# Shaping a minibinder for YbiA

The target was the swarming motility protein YbiA from Acrasis kona, or possibly one domain of it. The binder was a helical miniprotein of 81 residues.

Target sequence: MGGPALIDGKLVRATDNFHAAKFKVDGVEYYSSENYFQCAKCVDENEKESVRHSGTGGDVWMAGARVKLRKDWEIVKVREMYVGCKAKYEQNSNLKNELISTSGPITFSGSTWFWCKWNGKITELLREELKEPELQDESKILEIRKEIENYEQEQAGLSDTERDKKTYDPYM

Starting binder: NALLQEALAIMENFNRSDEPNSIEGLDDLFALFEEQSDAISAAFADMDDEARAAIFAKFHDYFEHFQRQYQRLLRRRERQQ

Structure prediction before any mutation:
Amino acid sequence: MGGPALIDGKLVRATDNFHAAKFKVDGVEYYSSENYFQCAKCVDENEKESVRHSGTGGDVWMAGARVKLRKDWEIVKVREMYVGCKAKYEQNSNLKNELISTSGPITFSGSTWFWCKWNGKITELLREELKEPELQDESKILEIRKEIENYEQEQAGLSDTERDKKTYDPYM
Amino acid sequence: NALLQEALAIMENFNRSDEPNSIEGLDDLFALFEEQSDAISAAFADMDDEARAAIFAKFHDYFEHFQRQYQRLLRRRERQQ
Repeated sequence: MGGPALIDGKLVRATDNFHAAKFKVDGVEYYSSENYFQCAKCVDENEKESVRHSGTGGDVWMAGARVKLRKDWEIVKVREMYVGCKAKYEQNSNLKNELISTSGPITFSGSTWFWCKWNGKITELLREELKEPELQDESKILEIRKEIENYEQEQAGLSDTERDKKTYDPYM
Repeated sequence: NALLQEALAIMENFNRSDEPNSIEGLDDLFALFEEQSDAISAAFADMDDEARAAIFAKFHDYFEHFQRQYQRLLRRRERQQ
């Protein structure tokens, strides 16, 4: 959900979650970071296989809308986006090199406020983590890792009722 | 593009009705948009990047809202068993 990002005045295609890219997570092959993300929602293995084979972009995004979600999805969804994106860049050096060659602020658009924010933070984290260790901004890495942990702790502290009380009109 | 504005209007009217309060209503909405996915994708491909991003953000907001509501209703049904 989201991308490509605007970085250094250019759209960086490697950051597009719909971009086709093969990679493995725990021995299973996926076909984009969005493909992994939507599969990570699934508790049912038959639904997961259907989603995994549904596409790389809009198709897989729509396929994930109807699956039965894992009960902890709201807690883990940011971490799961990170896991898929990390595997994508680590296993596709052309995409990795495209990202790490950038330096400026990372701006996602074409998604919700939540995912523009978290895709931005995840991508900044990965841009640093993918560099040689001596080139990494270690304080930025630790800061963003802590932000992800804090998000998860906040979500884990909410009751199902508190999560269910979200009323949202996307046009207000 | 007339198709995309029509699709947004359908989601807006659906959201203001009682249909999002039922699993059947949400299933019907998802099925409708699955049937139209090729036409909607083609309409998005014809737009310039800036206009496409703005309209897609609205689509994404609606679909994320509807999926959260769908999951809430499924959990409620499970608790009533």

The site on YbiA combined helices and loops. The binder's second helix lay against the target's Met62, Ala65 and Arg66, while its third helix ran across Phe18, Trp61 and the loop around Ser111, reaching Leu69 and Asp164.

A script chose the swaps and applied them to the running best, the most favorable design up to that point. Every structure and binding effect described here was predicted by computation, not measured.

## Design 1: A31D

The binder's Ala31, on the second helix, only grazed the target's Arg66. The A31D variant was predicted to associate with YbiA far more readily than the starting binder, and it became the running best.

Asp31 formed a salt bridge with Arg66, joining the binder's Asp27 and Glu34 around that positive side chain. The added charge pairing probably drove the gain, which came even though the binder's Gln67 lost its hydrogen bonds to the target.

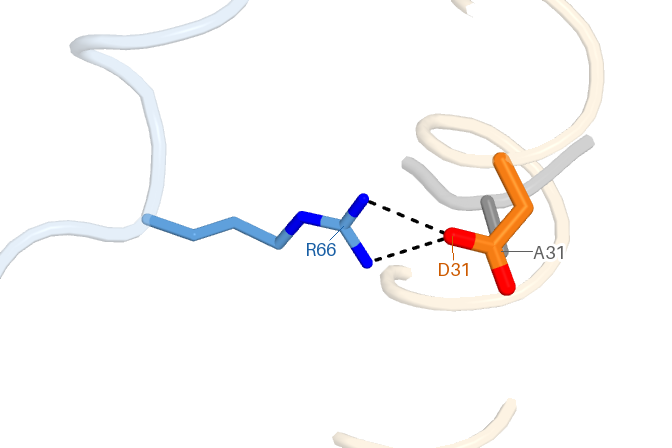
A31D beside the target's Arg66, with the old side chain in gray, the new one in orange and the target in blue. Only one of the repeated predictions is pictured each time, with dashes for its possible hydrogen bonds; some don't hold up in repeat predictions, and the text doesn't count them.

## Design 2: D27L

Asp27, on the binder's second helix, held the target's Arg66 through a salt bridge and a backbone hydrogen bond. D27L greatly weakened predicted binding and was dropped.

The variant could not be placed reliably on the target, so its contacts were unknown. Leucine is close to aspartate in size but uncharged, which suggested that the lost charge mattered.

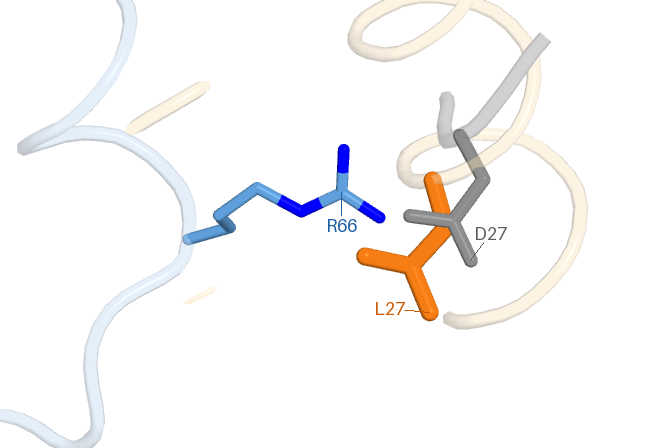
D27L with the target's Arg66.

## Design 3: S37R

In the running best, Ser37 on the second helix made a hydrogen bond to the target's Asp59. For modelled binding, S37R was detrimental, and serine stayed.

Arg37 rested against the target's Asp59 and Met62 without forming the salt bridge its charge might suggest. The short serine was probably better placed to bond with such a close neighbor.

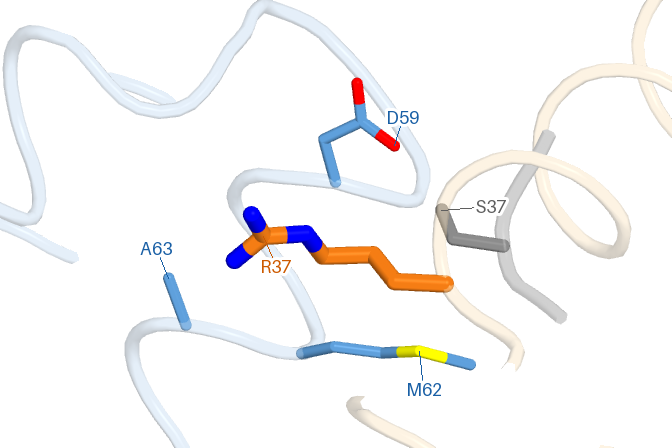
S37R with the target's Asp59, Met62 and Ala63.

## Design 4: D61Y

The binder's Asp61, on the third helix, made only glancing contact with the target's Thr112. D61Y moved predicted binding upward and joined A31D in the running best.

Tyr61 lay against the target's Asp169, and the binder's Gln67 regained a hydrogen bond to the target's Lys41. The ring may have helped by reaching more surface while removing a negative charge near an acidic residue.

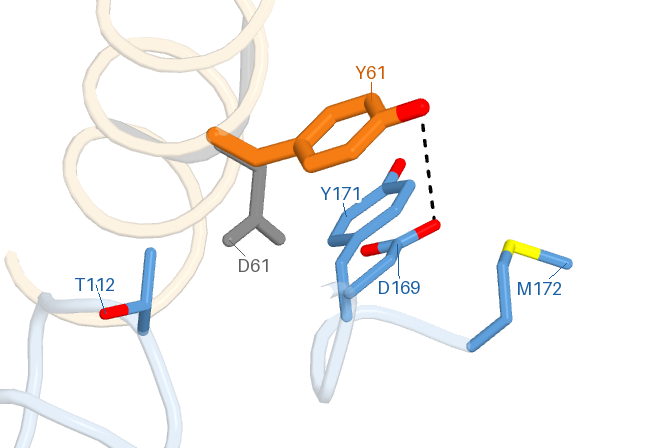
D61Y with the target's Thr112, Asp169, Tyr171 and Met172.

## Design 5: A53E

Ala53, on the binder's third helix, brushed the target's Ser109 and Gly110. The A53E variant's expected affinity sank below that of the running best, so the swap was discarded.

Glu53 pressed against Ser109 and formed a hydrogen bond with it. That bond may not have repaid the cost of drawing a charged group partly out of water.

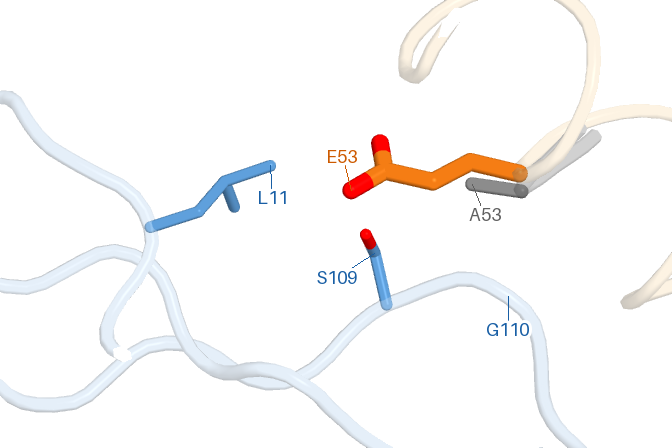
A53E with the target's Leu11, Ser109 and Gly110.

## Design 6: D27L

D27L was next tried with Tyr61 present, where the binder's Asp27 still had its salt bridge and backbone hydrogen bond to the target's Arg66. The modelled complex seemed far more loosely bound, and the running best stood.

Leu27 did sit against Arg66, but neither polar interaction survived, and the binder's Arg68 lost a salt bridge to the target's Glu74. Nonpolar contact appeared to be a poor substitute for charge pairing.

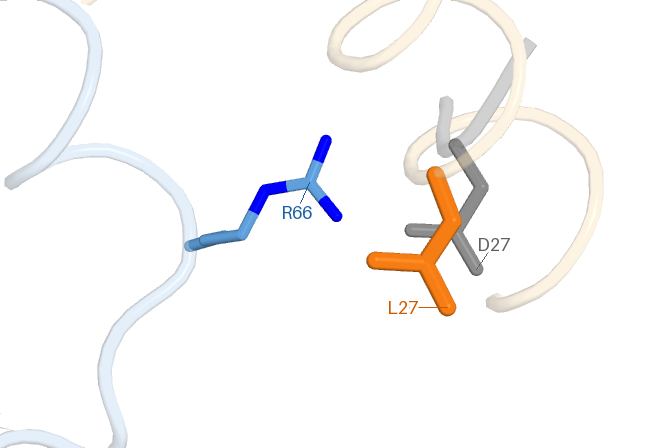
D27L next to the target's Arg66.

## Design 7: M11L/H60A

The binder's Met11, on the first helix, had no lasting contact with YbiA. Its His60, on the third, touched the target's Met1, Trp61, Ser111, Thr112 and Trp115 and hydrogen-bonded to Ser111. The M11L/H60A variant was predicted to associate more readily than the running best, and both swaps were carried forward.

Leu11 stayed off the interface, and Ala60 kept only a contact with Ser111, so the contacts did not explain the gain. Histidine may have been costly to bury, or leucine may have steadied the fold, but neither swap was tested alone.

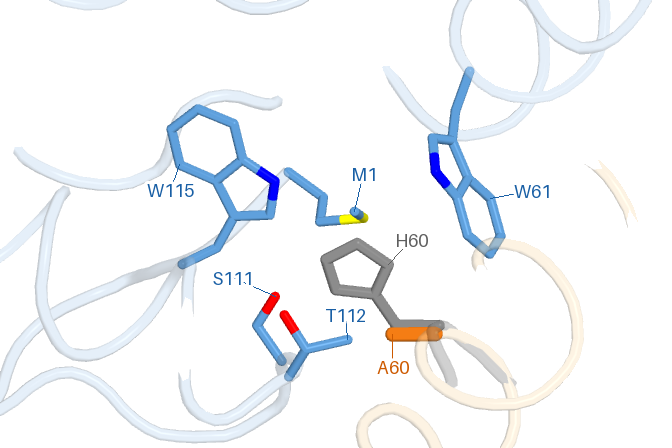
H60A with the target's Met1, Trp61, Ser111, Thr112 and Trp115.

## Design 8: Q71W

Gln71, on the binder's third helix, hydrogen-bonded to the backbone of the target's Val67 and leaned on Leu69. Q71W sharply weakened computed binding and was not kept.

Trp71 spread over the target's Val67, Lys68 and Leu69 but lost the hydrogen bond. The binder's Asp27, Glu34 and Ala60 also lost contacts, although its Gln67 gained bonds to the target's backbone. The bulky ring probably shifted the binder's seating.

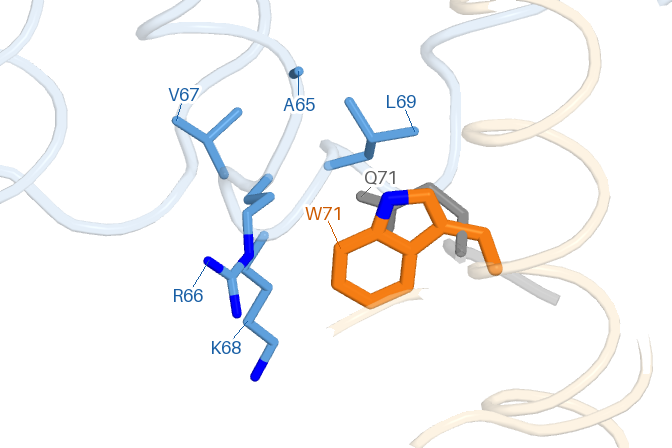
Q71W with the target's Ala65 through Leu69.

## Design 9: E34F/S41D

On the binder's second helix, Glu34 touched the target's Met62 and formed a salt bridge with Arg66, while Ser41 had no consistent partner on YbiA. E34F/S41D was detrimental to predicted binding, and neither swap was retained.

Phe34 only skimmed Met62, Asp41 found no partner, and the binder's Ser37 lost its hydrogen bond to the target's Asp59. The missing salt bridge was a plausible cause, though this design could not separate the swaps.

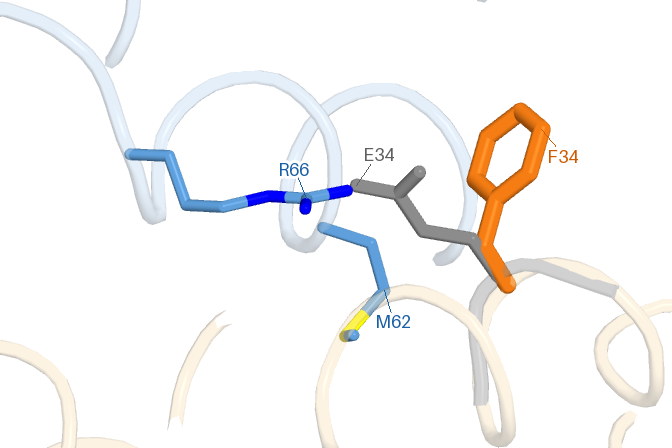
E34F with the target's Met62 and Arg66.

## Design 10: D27L/S41D

This design replaced the binder's Asp27, still bonded to the target's Arg66, together with its unengaged Ser41. Predicted binding moved downward with D27L/S41D, leaving the running best in place.

Leu27 merely rested on Arg66, and Asp41 again made no stable contact. The binder's Phe30 and Phe33 picked up the target's Met62, but the bond between binder Ser37 and target Asp59 disappeared. The added packing apparently could not cover the polar losses.

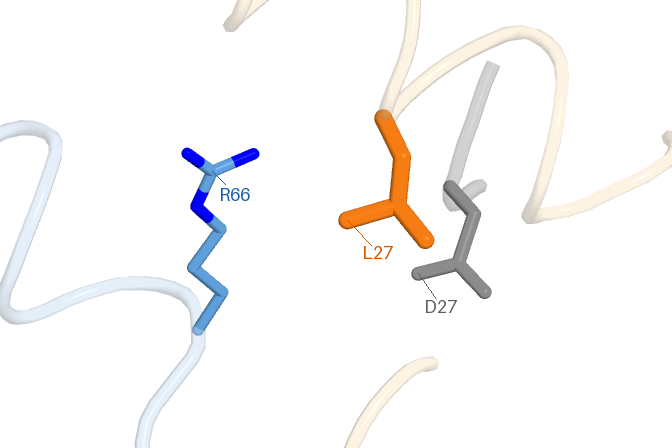
D27L alongside the target's Arg66.

## Design 11: E34F

Here E34F came alone, replacing the binder glutamate that touched the target's Met62 and paired with Arg66. The variant's expected affinity fell far below that of the running best, and Glu34 stayed.

Phe34 settled against the target's Met62 and Ala63, but the salt bridge was gone, which was probably the main cost. The drop had been smaller with S41D present, for reasons the contacts left unclear.

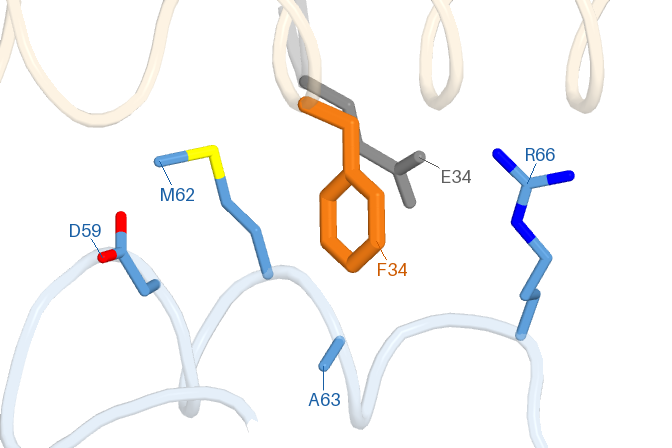
E34F with the target's Asp59, Met62, Ala63 and Arg66.

## Design 12: Q67W

The binder's Gln67, on the third helix, lay against the target's Ala65. With Q67W, the modelled complex seemed much more loosely bound, and the swap was set aside.

No trustworthy binding arrangement emerged. Glutamine had come within bonding distance of the target's backbone in several designs, so there may have been too little room for tryptophan.

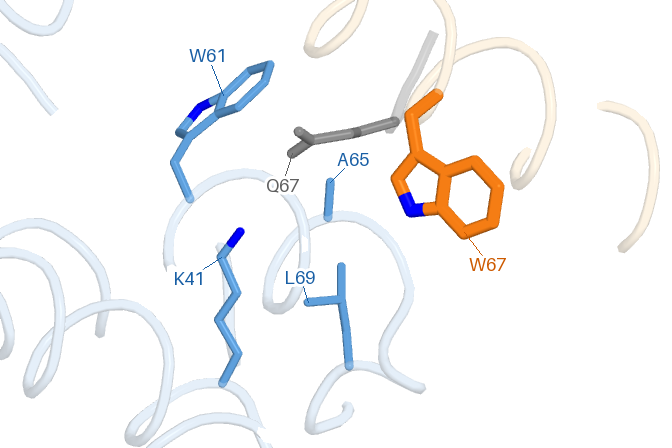
Q67W with the target's Lys41, Trp61, Ala65 and Leu69.

## Design 13: D27L

D27L returned without S41D, again replacing the binder aspartate that bonded to the target's Arg66. The variant was predicted to associate less readily than the running best, so Asp27 remained.

Leu27 scarcely reached Arg66, and the binder's Glu34 lost contact with the target's Met62. The result resembled design 10, suggesting that losing Asp27's polar bonds was enough to account for that decline too.

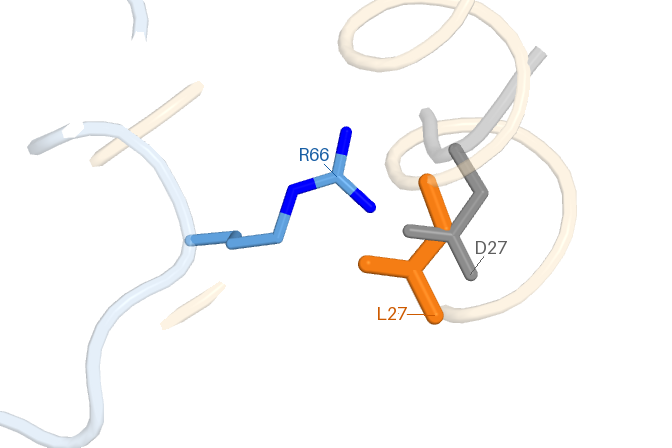
D27L and the target's Arg66.

## Design 14: F59M

Phe59, on the binder's third helix, had only marginal contact with the target's Trp61. F59M greatly weakened predicted binding and was rejected.

Met59 touched Trp61 just as lightly, while the target's Met62 traded contact with the binder's Glu34 for its Ile40. These small changes did not explain so large a loss. Perhaps the phenylalanine ring braced the binder's own helices.

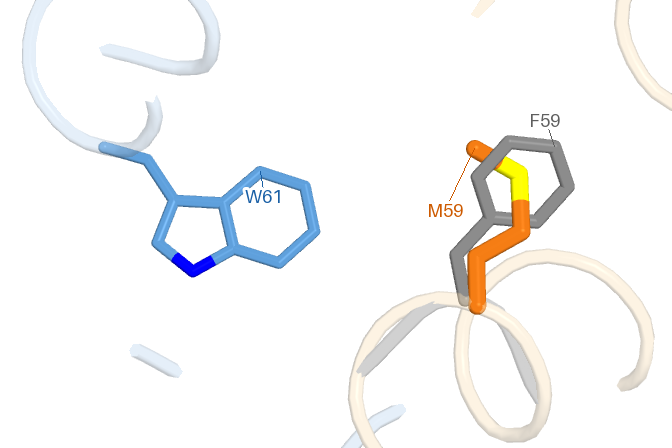
F59M with the target's Trp61.

## Design 15: Y70R

The binder's Tyr70, on the third helix, rested against the target's Arg66. For computed binding, Y70R was strongly detrimental, and tyrosine was kept.

Arg70 maintained that contact and added a hydrogen bond to Arg66's backbone. Other contacts shifted, with the binder gaining the target's Tyr171 but losing packing at Met62 and Ser111. A positive charge beside Arg66 may have repelled it or competed for its acidic partners.

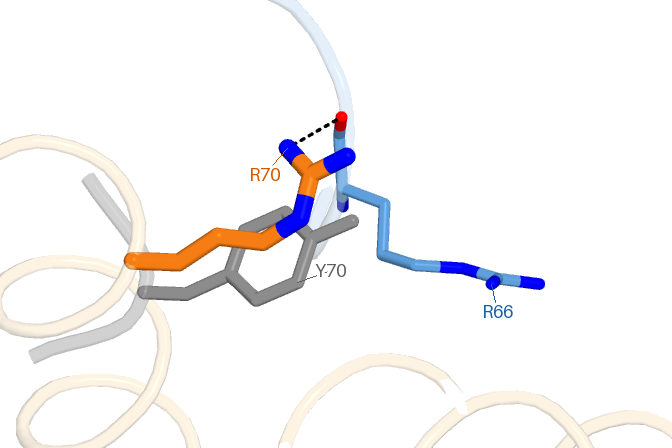
Y70R with the target's Arg66.

## The best design

The best design overall was design 7, carrying M11L/A31D/H60A/D61Y. It was predicted to bind far better than the starting binder, and its interface was modelled with confidence.

Final binder: NALLQEALAILENFNRSDEPNSIEGLDDLFDLFEEQSDAISAAFADMDDEARAAIFAKFAYYFEHFQRQYQRLLRRRERQQ

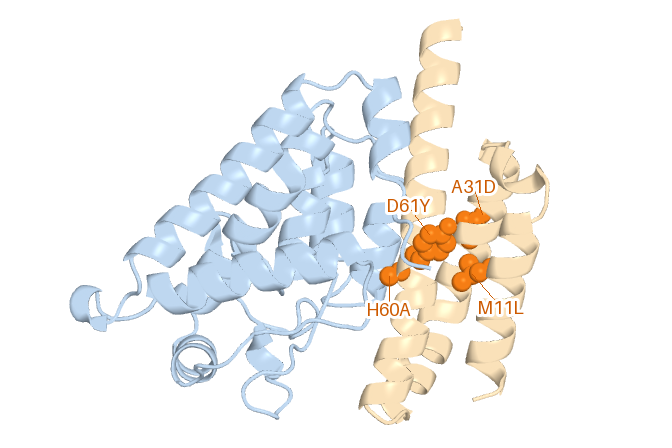
The final complex, with YbiA in pale blue, the binder in pale orange and the side chains changed from the start as orange spheres.

## What YbiA wants from a binder

Above all, the predictions favored acidic side chains around the target's Arg66, at binder positions 27, 31 and 34. Adding one at 31 brought the only large gain, and every design with a hydrophobic residue at 27 or 34 lost ground. Nearby, they preferred tyrosine at binder position 70 and a small, hydrogen-bonding serine at 37.

Along the binder's third helix, they favored glutamine at 67 and 71, phenylalanine at 59, alanine at 53 and tyrosine at 61, which ended up against the target's Met172. Alanine at 60 was favored together with Leu11, its own share unknown. The binder's Phe56 and Phe63 covered the target's Trp61, and its Arg68 and Arg75 paired with the target's Glu74 and Asp164, though these positions were never varied.

The predictions argued against tryptophan at binder positions 67 and 71, arginine at 37 and 70, glutamate at 53 and methionine at 59. Most consistently, they argued against trading a salt bridge to the target's Arg66 for nonpolar contact.